Target, transglycosylase from Bacillales: MKTTCDAGCKKVFTITKFKTKKVKSGIEKTFFRCTHCKYEYVAYYSSAETLKLQKEMRQLHAKMRTGDINNLLKEEALLKAKVKQSMDDARRIAEG

Starting nanobody, numbered sequentially along the chain: QVQLVETGGGLVQAGGSLRLSCVASGGTSSIYIMGWFRQAPGKERDFVAGIYIDDGTTYYQDSVKGRFTISRDNAKNTVYLQMNSLKPEDTAVYYCKAWVRNPFQPFTLDDVWGRGTLVTVSS

Modelled complex:
Amino acid sequence: MKTTCDAGCKKVFTITKFKTKKVKSGIEKTFFRCTHCKYEYVAYYSSAETLKLQKEMRQLHAKMRTGDINNLLKEEALLKAKVKQSMDDARRIAEG
Amino acid sequence: QVQLVETGGGLVQAGGSLRLSCVASGGTSSIYIMGWFRQAPGKERDFVAGIYIDDGTTYYQDSVKGRFTISRDNAKNTVYLQMNSLKPEDTAVYYCKAWVRNPFQPFTLDDVWGRGTLVTVSS
Repeated sequence: MKTTCDAGCKKVFTITKFKTKKVKSGIEKTFFRCTHCKYEYVAYYSSAETLKLQKEMRQLHAKMRTGDINNLLKEEALLKAKVKQSMDDARRIAEG
Repeated sequence: QVQLVETGGGLVQAGGSLRLSCVASGGTSSIYIMGWFRQAPGKERDFVAGIYIDDGTTYYQDSVKGRFTISRDNAKNTVYLQMNSLKPEDTAVYYCKAWVRNPFQPFTLDDVWGRGTLVTVSS
């Protein structure tokens, strides 16, 4: 996947690999770097709560294919908001 | 990355028909589901119809079953909503939505929304 190094050297580079690194107890970051200037781009932060919620999201999406999508859409929206909140919480802990 | 543009809205008399189009561009191979939502003044945005891009399976809200048909043209990256037997209560801004696979977060689907197209059904 190609992108522009907007925060660094402004050159186009290819994202080929994500790395995951522990940044605090129970908090990880997932990131990639510009191949030219090595500027680090964090894709997201995650916690144990984030991983639990992501598992629930996978299960919900599987149900949507075989179940009543109308009833599951409200549940999907609520769960998606919880996943986003858990990533934001993990980011605040990592950056705090 | 994925962008959606709706067309086909307008003014139509009750009992009439209208066809909405939603053209997807960008990383369209990552689209899992496309669908239509609508929002009437003072109301929440409600699901109307959806289609799975891989096998064409369709779903409809009960209030539109038998009147509306969702369809796809994968060669044009376009989803259609054929709306027949229109009623004044169908008046709303109609939004196209895509559920898009995120290669960087493989356990989630990203929401992409169009800008909406206004459908007005006069009595």

The structures and effects described here come from a structural model and have not been verified by experiment.

## Step 1: D110Y

With D110Y in the binder's CDR3, predicted affinity fell. The aspartate had no stable contact with the target, and the tyrosine variant could not be placed reliably, so the contacts offered no explanation.

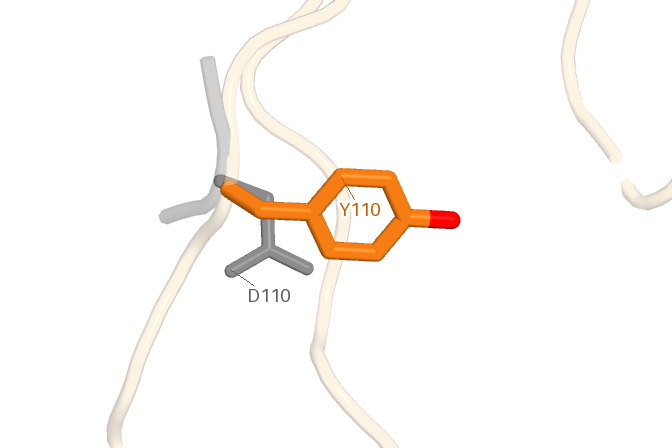
D110Y, with no target residue near enough to draw; close-ups show old side chains in gray, new ones in orange and target residues in blue. Dashes in these pictures mark polar contacts in a single prediction; a bond that most other predictions lack is treated as absent in the text.

## Step 2: Y52R+P106L

Y52R+P106L lowered predicted affinity. In CDR2, Y52 had rested against target R65 and hydrogen-bonded to its backbone, while P106 in CDR3 had no lasting partner. The variant's pose was uncertain, and neither mutation could be blamed separately.

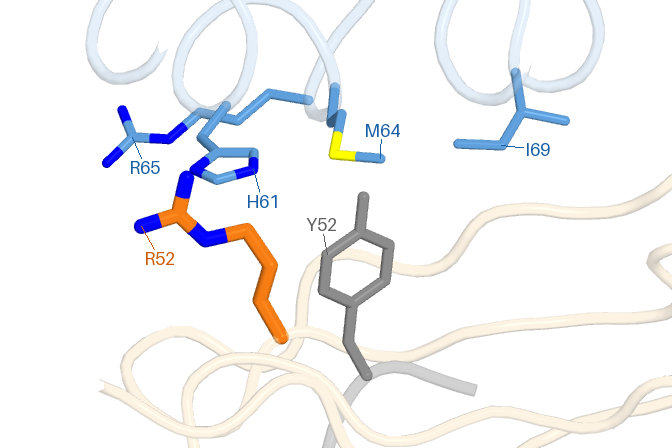
Y52R beside target H61, M64, R65 and I69.

## Step 3: Y32W+L109I+D111E

Predicted affinity fell with Y32W+L109I+D111E. Y32 in CDR1 had hydrogen-bonded to target R65. In CDR3, L109 had lain against target H61, and both its backbone and the D111 carboxylate had engaged target K80. The model found no dependable pose, leaving the fate of these contacts unknown.

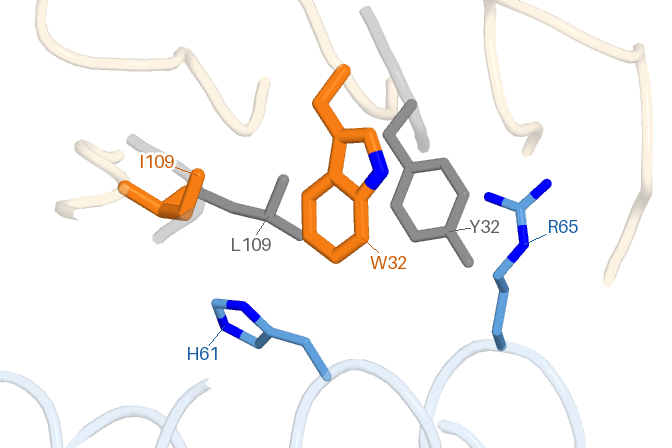
L109I and Y32W with target H61 and R65.

## Step 4: Y32W

Y32W alone left predicted affinity about level, and the starting design remained the incumbent. The tryptophan lay against target H61, giving up the tyrosine's hydrogen bond and packing with target R65. Binder F104 also lost target F18, and binder L109 its backbone bond to target K80. The new aromatic contact may have offset these losses.

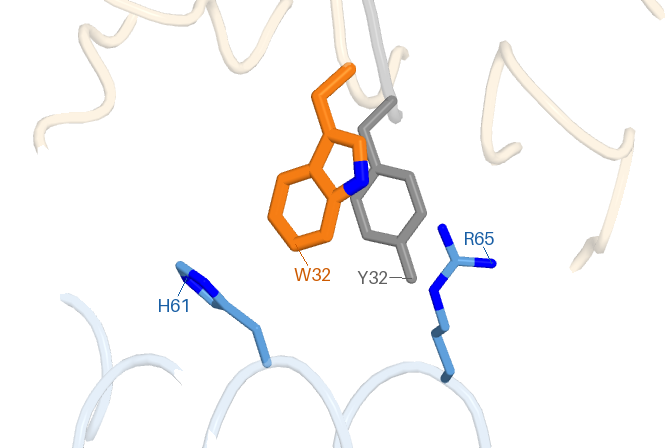
Y32W near target H61 and R65.

## Step 5: Y59L

Y59L in CDR2 raised predicted affinity sharply and became the incumbent. Leucine kept the tyrosine's contact with I69, in a target loop, but could not make its hydrogen bond to the backbone of target R65. Binder W99 and L109 also lost contacts, to target L73 and K80 respectively, so the contacts alone did not explain the gain. A compact aliphatic side chain may simply have fitted against the isoleucine better than a ring.

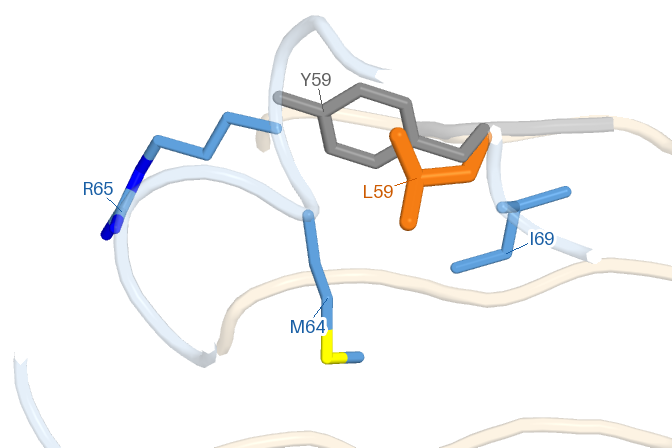
Y59L with target M64, R65 and I69, the old binder overlaid on the new pose.

## Step 6: L59Y+N102S+L109Y

Under L59Y+N102S+L109Y, predicted affinity dropped. The restored tyrosine met target I69 without recovering its hydrogen bond, and binder position 102 stayed out of steady contact. Y109 kept target H61 and added M57 and a backbone bond to K80, while binder P103 lost target M1. Given step 5, the reversion at 59 was the likeliest cost.

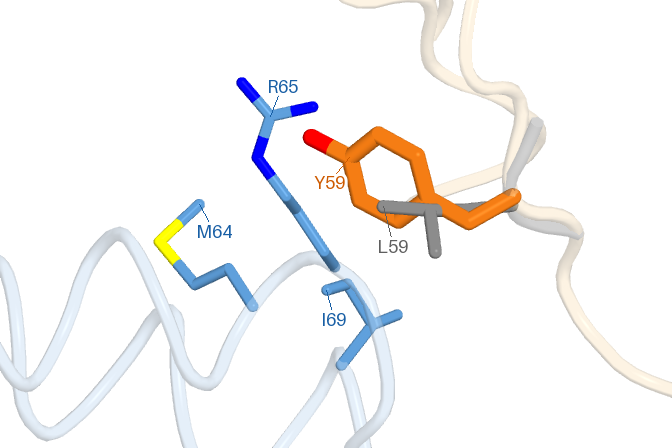
L59Y among target M64, R65 and I69.

## Step 7: Y52R

Y52R on its own caused a steep fall in predicted affinity. The incumbent's tyrosine had lain against target M64 and R65 and hydrogen-bonded to the backbone of target H61 and R65. With arginine, the binder had no reliable pose. In this background, the ring seems to have provided an anchor that a flexible, charged chain could not replace.

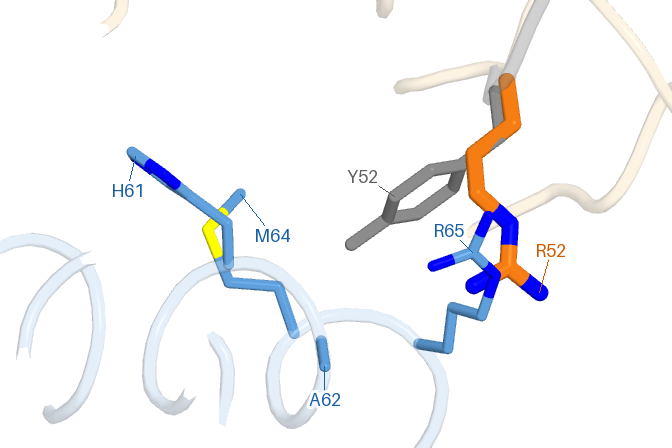
Y52R with target H61, A62, M64 and R65, the variant overlaid on the earlier design's pose.

## Step 8: Y52R+T108I

Predicted affinity also fell steeply with Y52R+T108I. R52 held none of the tyrosine's contacts, and binder D55 lost its salt bridge to target R65. In CDR3, T108 had only grazed target Q54, whereas I108 settled against target K80 and V83. The loosening of CDR2 apparently outweighed any benefit there.

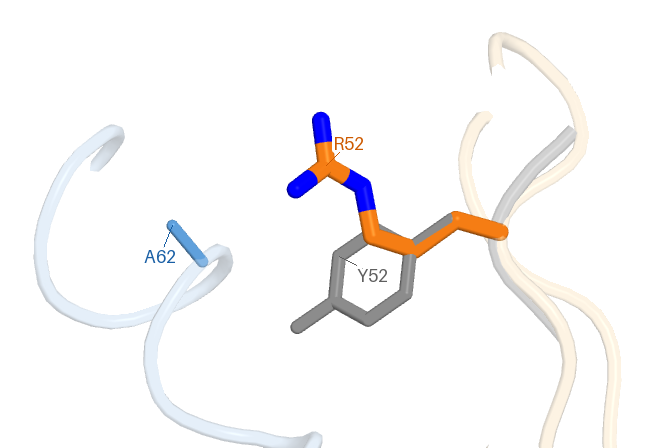
Y52R near target A62, the old binder overlaid on the new pose.

## Step 9: I33L+Y52Q+D55F

I33L+Y52Q+D55F brought a large fall in predicted affinity. I33 in CDR1 had only brushed target M64, but the other mutations removed the Y52 ring and the carboxylate that paired with target R65. Losing both holds on that patch was a plausible cause, though no trustworthy pose emerged to support it.

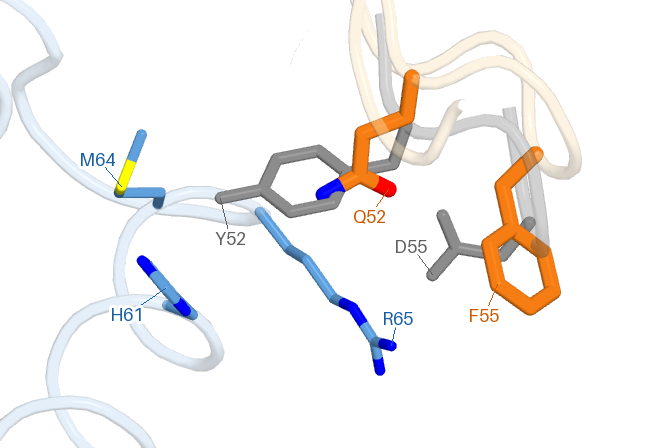
Y52Q and D55F with target H61, M64 and R65.

## Step 10: Q105V+T108I

Predicted affinity rose with Q105V+T108I, and both CDR3 mutations passed into the incumbent. V105 kept the glutamine's contacts with target Y44 and M87, and I108 exchanged threonine's marginal touch on target Q54 for packing against V83. Binder F107 gained target Y44, and binder W99 moved from target M64 to L73. Nonpolar side chains probably suited this largely hydrophobic meeting of strand and helix, although their separate contributions were not resolved.

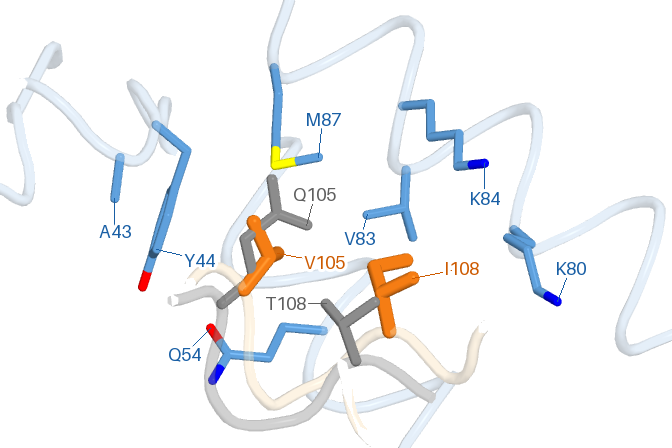
Q105V and T108I with target A43, Y44, Q54, K80, V83, K84 and M87.

## Step 11: Y52T+L59Y

Y52T+L59Y reduced predicted affinity. Threonine, presumably too short, lost the tyrosine's contacts with target M64 and R65, and binder D54 lost its salt bridge to R65. Y59 kept target I69 and bonded to the backbone of target M64, but this evidently did not compensate. Binder F107 also slid from target Y44 and V83 to M57.

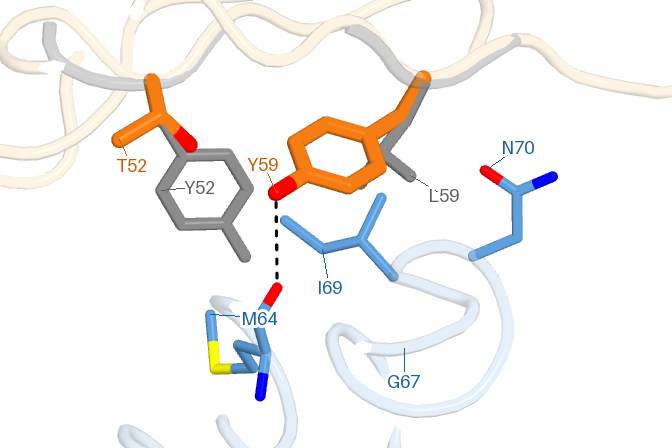
L59Y and Y52T with target M64, G67, I69 and N70, the old binder overlaid on the new pose.

## Step 12: Y52Q+F104L+F107G

Predicted affinity plunged with Y52Q+F104L+F107G. Besides removing the Y52 ring, this stripped CDR3 of F104, which had covered target M1, F18 and F32, and of F107, which had spanned target Y44, Q54, V83 and M87. The variant could not be docked with confidence. Lost hydrophobic burial was a likely cause, but could not be assigned to one position.

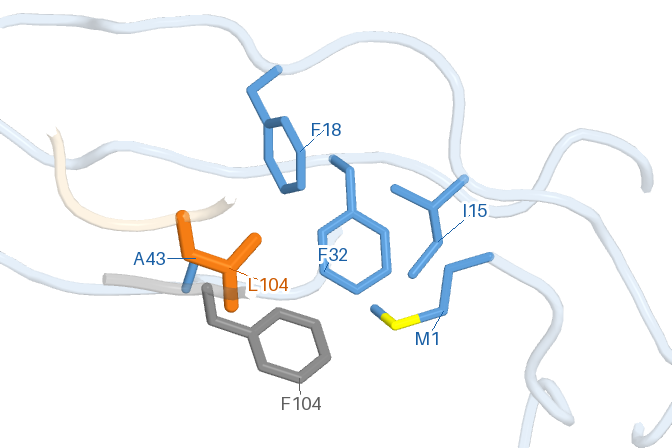
F104L with target M1, I15, F18, F32 and A43.

## Step 13: Y32D+D55T+L109I

A large drop in predicted affinity followed Y32D+D55T+L109I. Despite its complementary charge, D32 made no stable contact with target R65, to which the tyrosine had hydrogen-bonded. T55 reduced a salt bridge with that arginine to a hydrogen bond. I109 lay against target H61 and K80 but lacked leucine's backbone bond to K80. These weakened polar contacts may have added up.

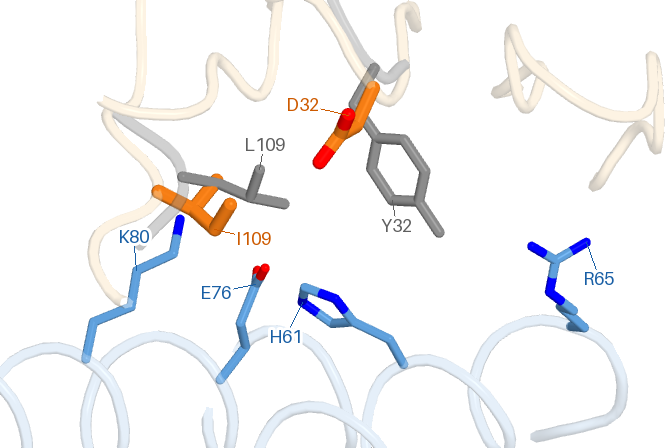
L109I and Y32D with target H61, R65, E76 and K80.

## Step 14: Y52R+I53W+D54W

Y52R+I53W+D54W in CDR2 increased predicted affinity and gave a new incumbent. R52 lay along target R65 and hydrogen-bonded to the backbone of target M64 and G67, where a helix gives way to a loop. W54 traded aspartate's salt bridge for packing against R65, and binder D55 lost its bridge too. W53, like the isoleucine before it, had no steady partner. Binder L59 gained target N70, and binder I108 gained target K80 and K84.

Arginine is a good donor to exposed backbone carbonyls, and tryptophan stacks well against an arginine side chain. Since Y52R had lowered predicted affinity earlier, it probably depended on the new tryptophans or the altered CDR3 to hold it in place.

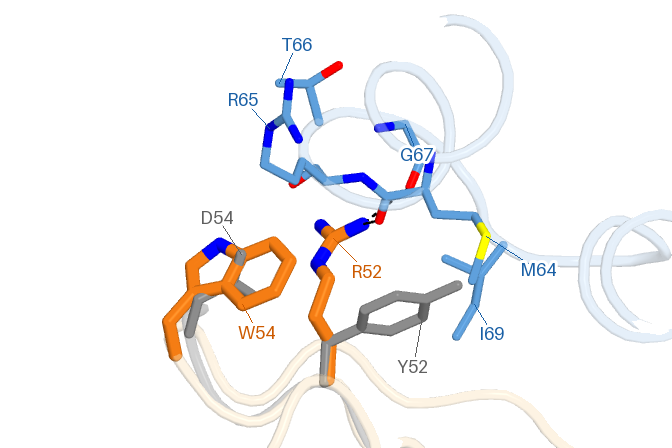
Y52R and D54W with target M64, R65, T66, G67 and I69, the old binder overlaid on the new pose.

## Step 15: R52Y+L59Y+I108D

With R52Y+L59Y+I108D, predicted affinity fell a long way. Both tyrosines made hydrogen bonds to the target backbone, but position 52 lost target G67, position 59 lost target N70, and binder W54 came off target R65. D108 only skimmed target K80 and K84, forming no salt bridge, and lost V83. This suggested that the lysines served better as packing surfaces than as charge partners, though the reversions may have shared the cost.

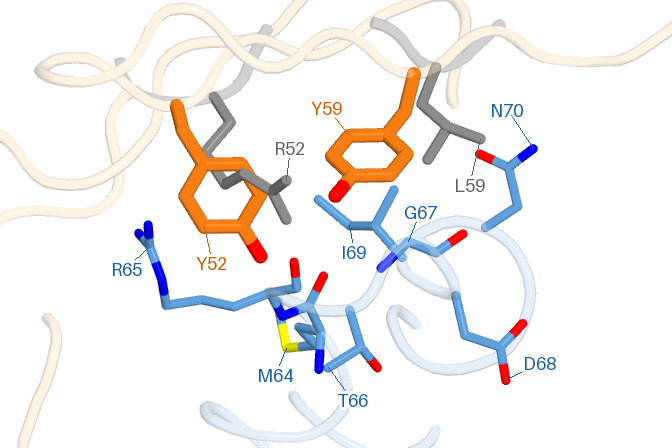
R52Y and L59Y with target M64, R65, T66, G67, D68, I69 and N70.

## Step 16: L59K+D111E

L59K+D111E sent predicted affinity down. K59 kept target I69 and formed a salt bridge with target D68, but lost N70. E111, like the aspartate, paired with target K80 while sitting near the like-charged E76. Framework F47 lost target L73, and binder Y32 its hydrogen bond to target R65. The new, probably exposed ion pair seemed not to repay these losses.

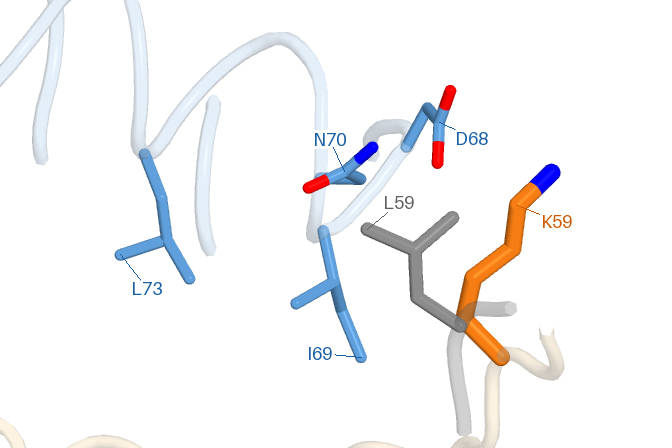
L59K with target D68, I69, N70 and L73.

## Step 17: Y32F+W54Y+I108V

Predicted affinity declined with Y32F+W54Y+I108V. F32 lay against target M64 and R65 but had no hydroxyl for the hydrogen bond, while Y54 kept tryptophan's contact with R65 and added a bond to its backbone. The shorter V108 made only glancing contact with target K80, V83 and K84, and neighbouring F107 lost target Y44, V83 and M87. Looser CDR3 packing may have contributed to the fall.

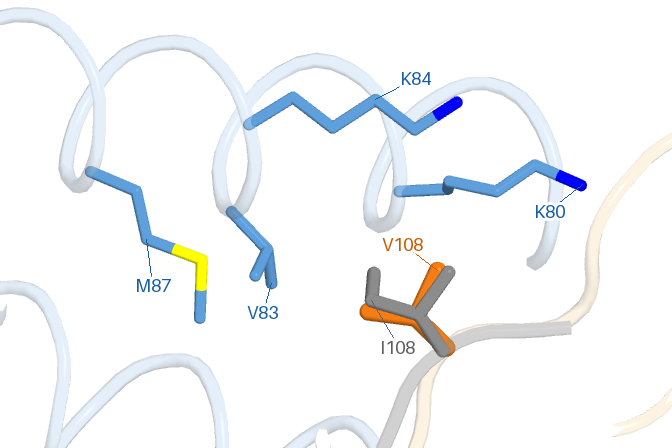
I108V with target K80, V83, K84 and M87.

## Step 18: Y32I+D111R

Y32I+D111R lowered predicted affinity. I32 lost the tyrosine's hold on target R65. R111 bridged to target E76 but now sat near the like-charged K80, so the reversal merely swapped which neighbour attracted and which repelled. Binder F47, F107 and I108 also lost target L73, M87 and K84, respectively.

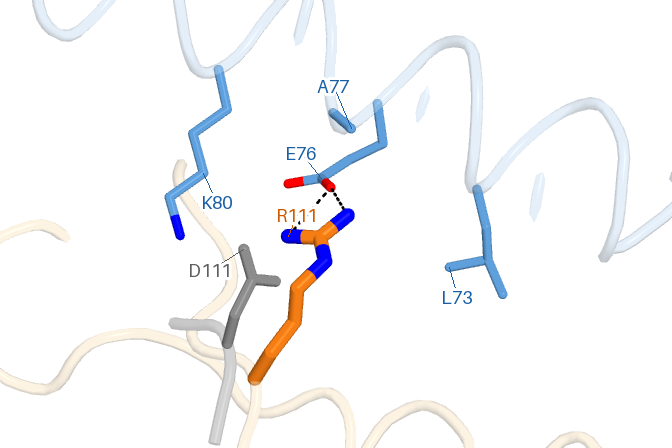
D111R with target L73, E76, A77 and K80.

## The best design and what the target favors

The best design was the incumbent from step 14, carrying Y52R+I53W+D54W+Y59L+Q105V+T108I. Its predicted affinity was far above the starting design's, and its interface was modelled with confidence.

Final sequence: QVQLVETGGGLVQAGGSLRLSCVASGGTSSIYIMGWFRQAPGKERDFVAGIRWWDGTTLYQDSVKGRFTISRDNAKNTVYLQMNSLKPEDTAVYYCKAWVRNPFVPFILDDVWGRGTLVTVSS

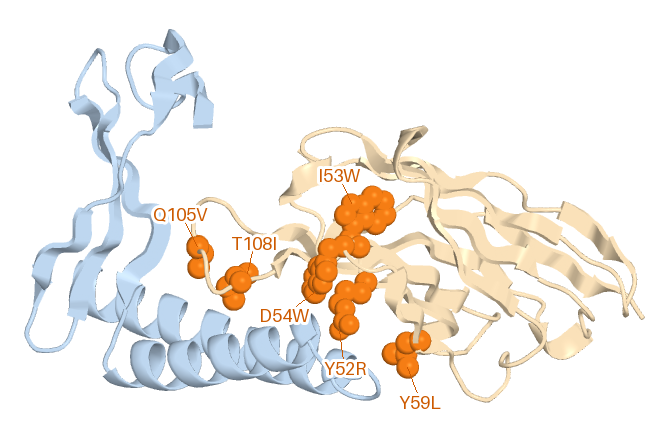
The whole final complex, with the target in pale blue, the binder in pale orange and the side chains that differ from the start as orange spheres.

The predictions favored a nonpolar CDR3. Binder F104 covered target M1, I15, F18 and F32, while V105, F107 and I108 together covered target Y44, Q54, K80, V83, K84 and M87. L109 rested on target H61, and D111 paired with target K80.

Around target R65, they favored aromatic packing from binder Y32 and W54, with a long hydrogen-bond donor at 52 reaching the backbone of target M64 and G67. Arginine filled that role only in the design that also had the CDR2 tryptophans and the altered CDR3; otherwise tyrosine was safer. Target I69 and N70 favored leucine at binder 59, the only gain traced to a single mutation, while binder F47 and W99 covered target L73.

The predictions argued against tyrosine at 59, a short or uncharged polar replacement for the ring at 52, non-aromatic residues at 32, smaller side chains at 104, 107 and 108, and charge reversal at 111. Most of these warnings rest on combined mutations. Across the steps, new salt bridges and hydrogen bonds did not raise predicted affinity when established packing was lost along the way.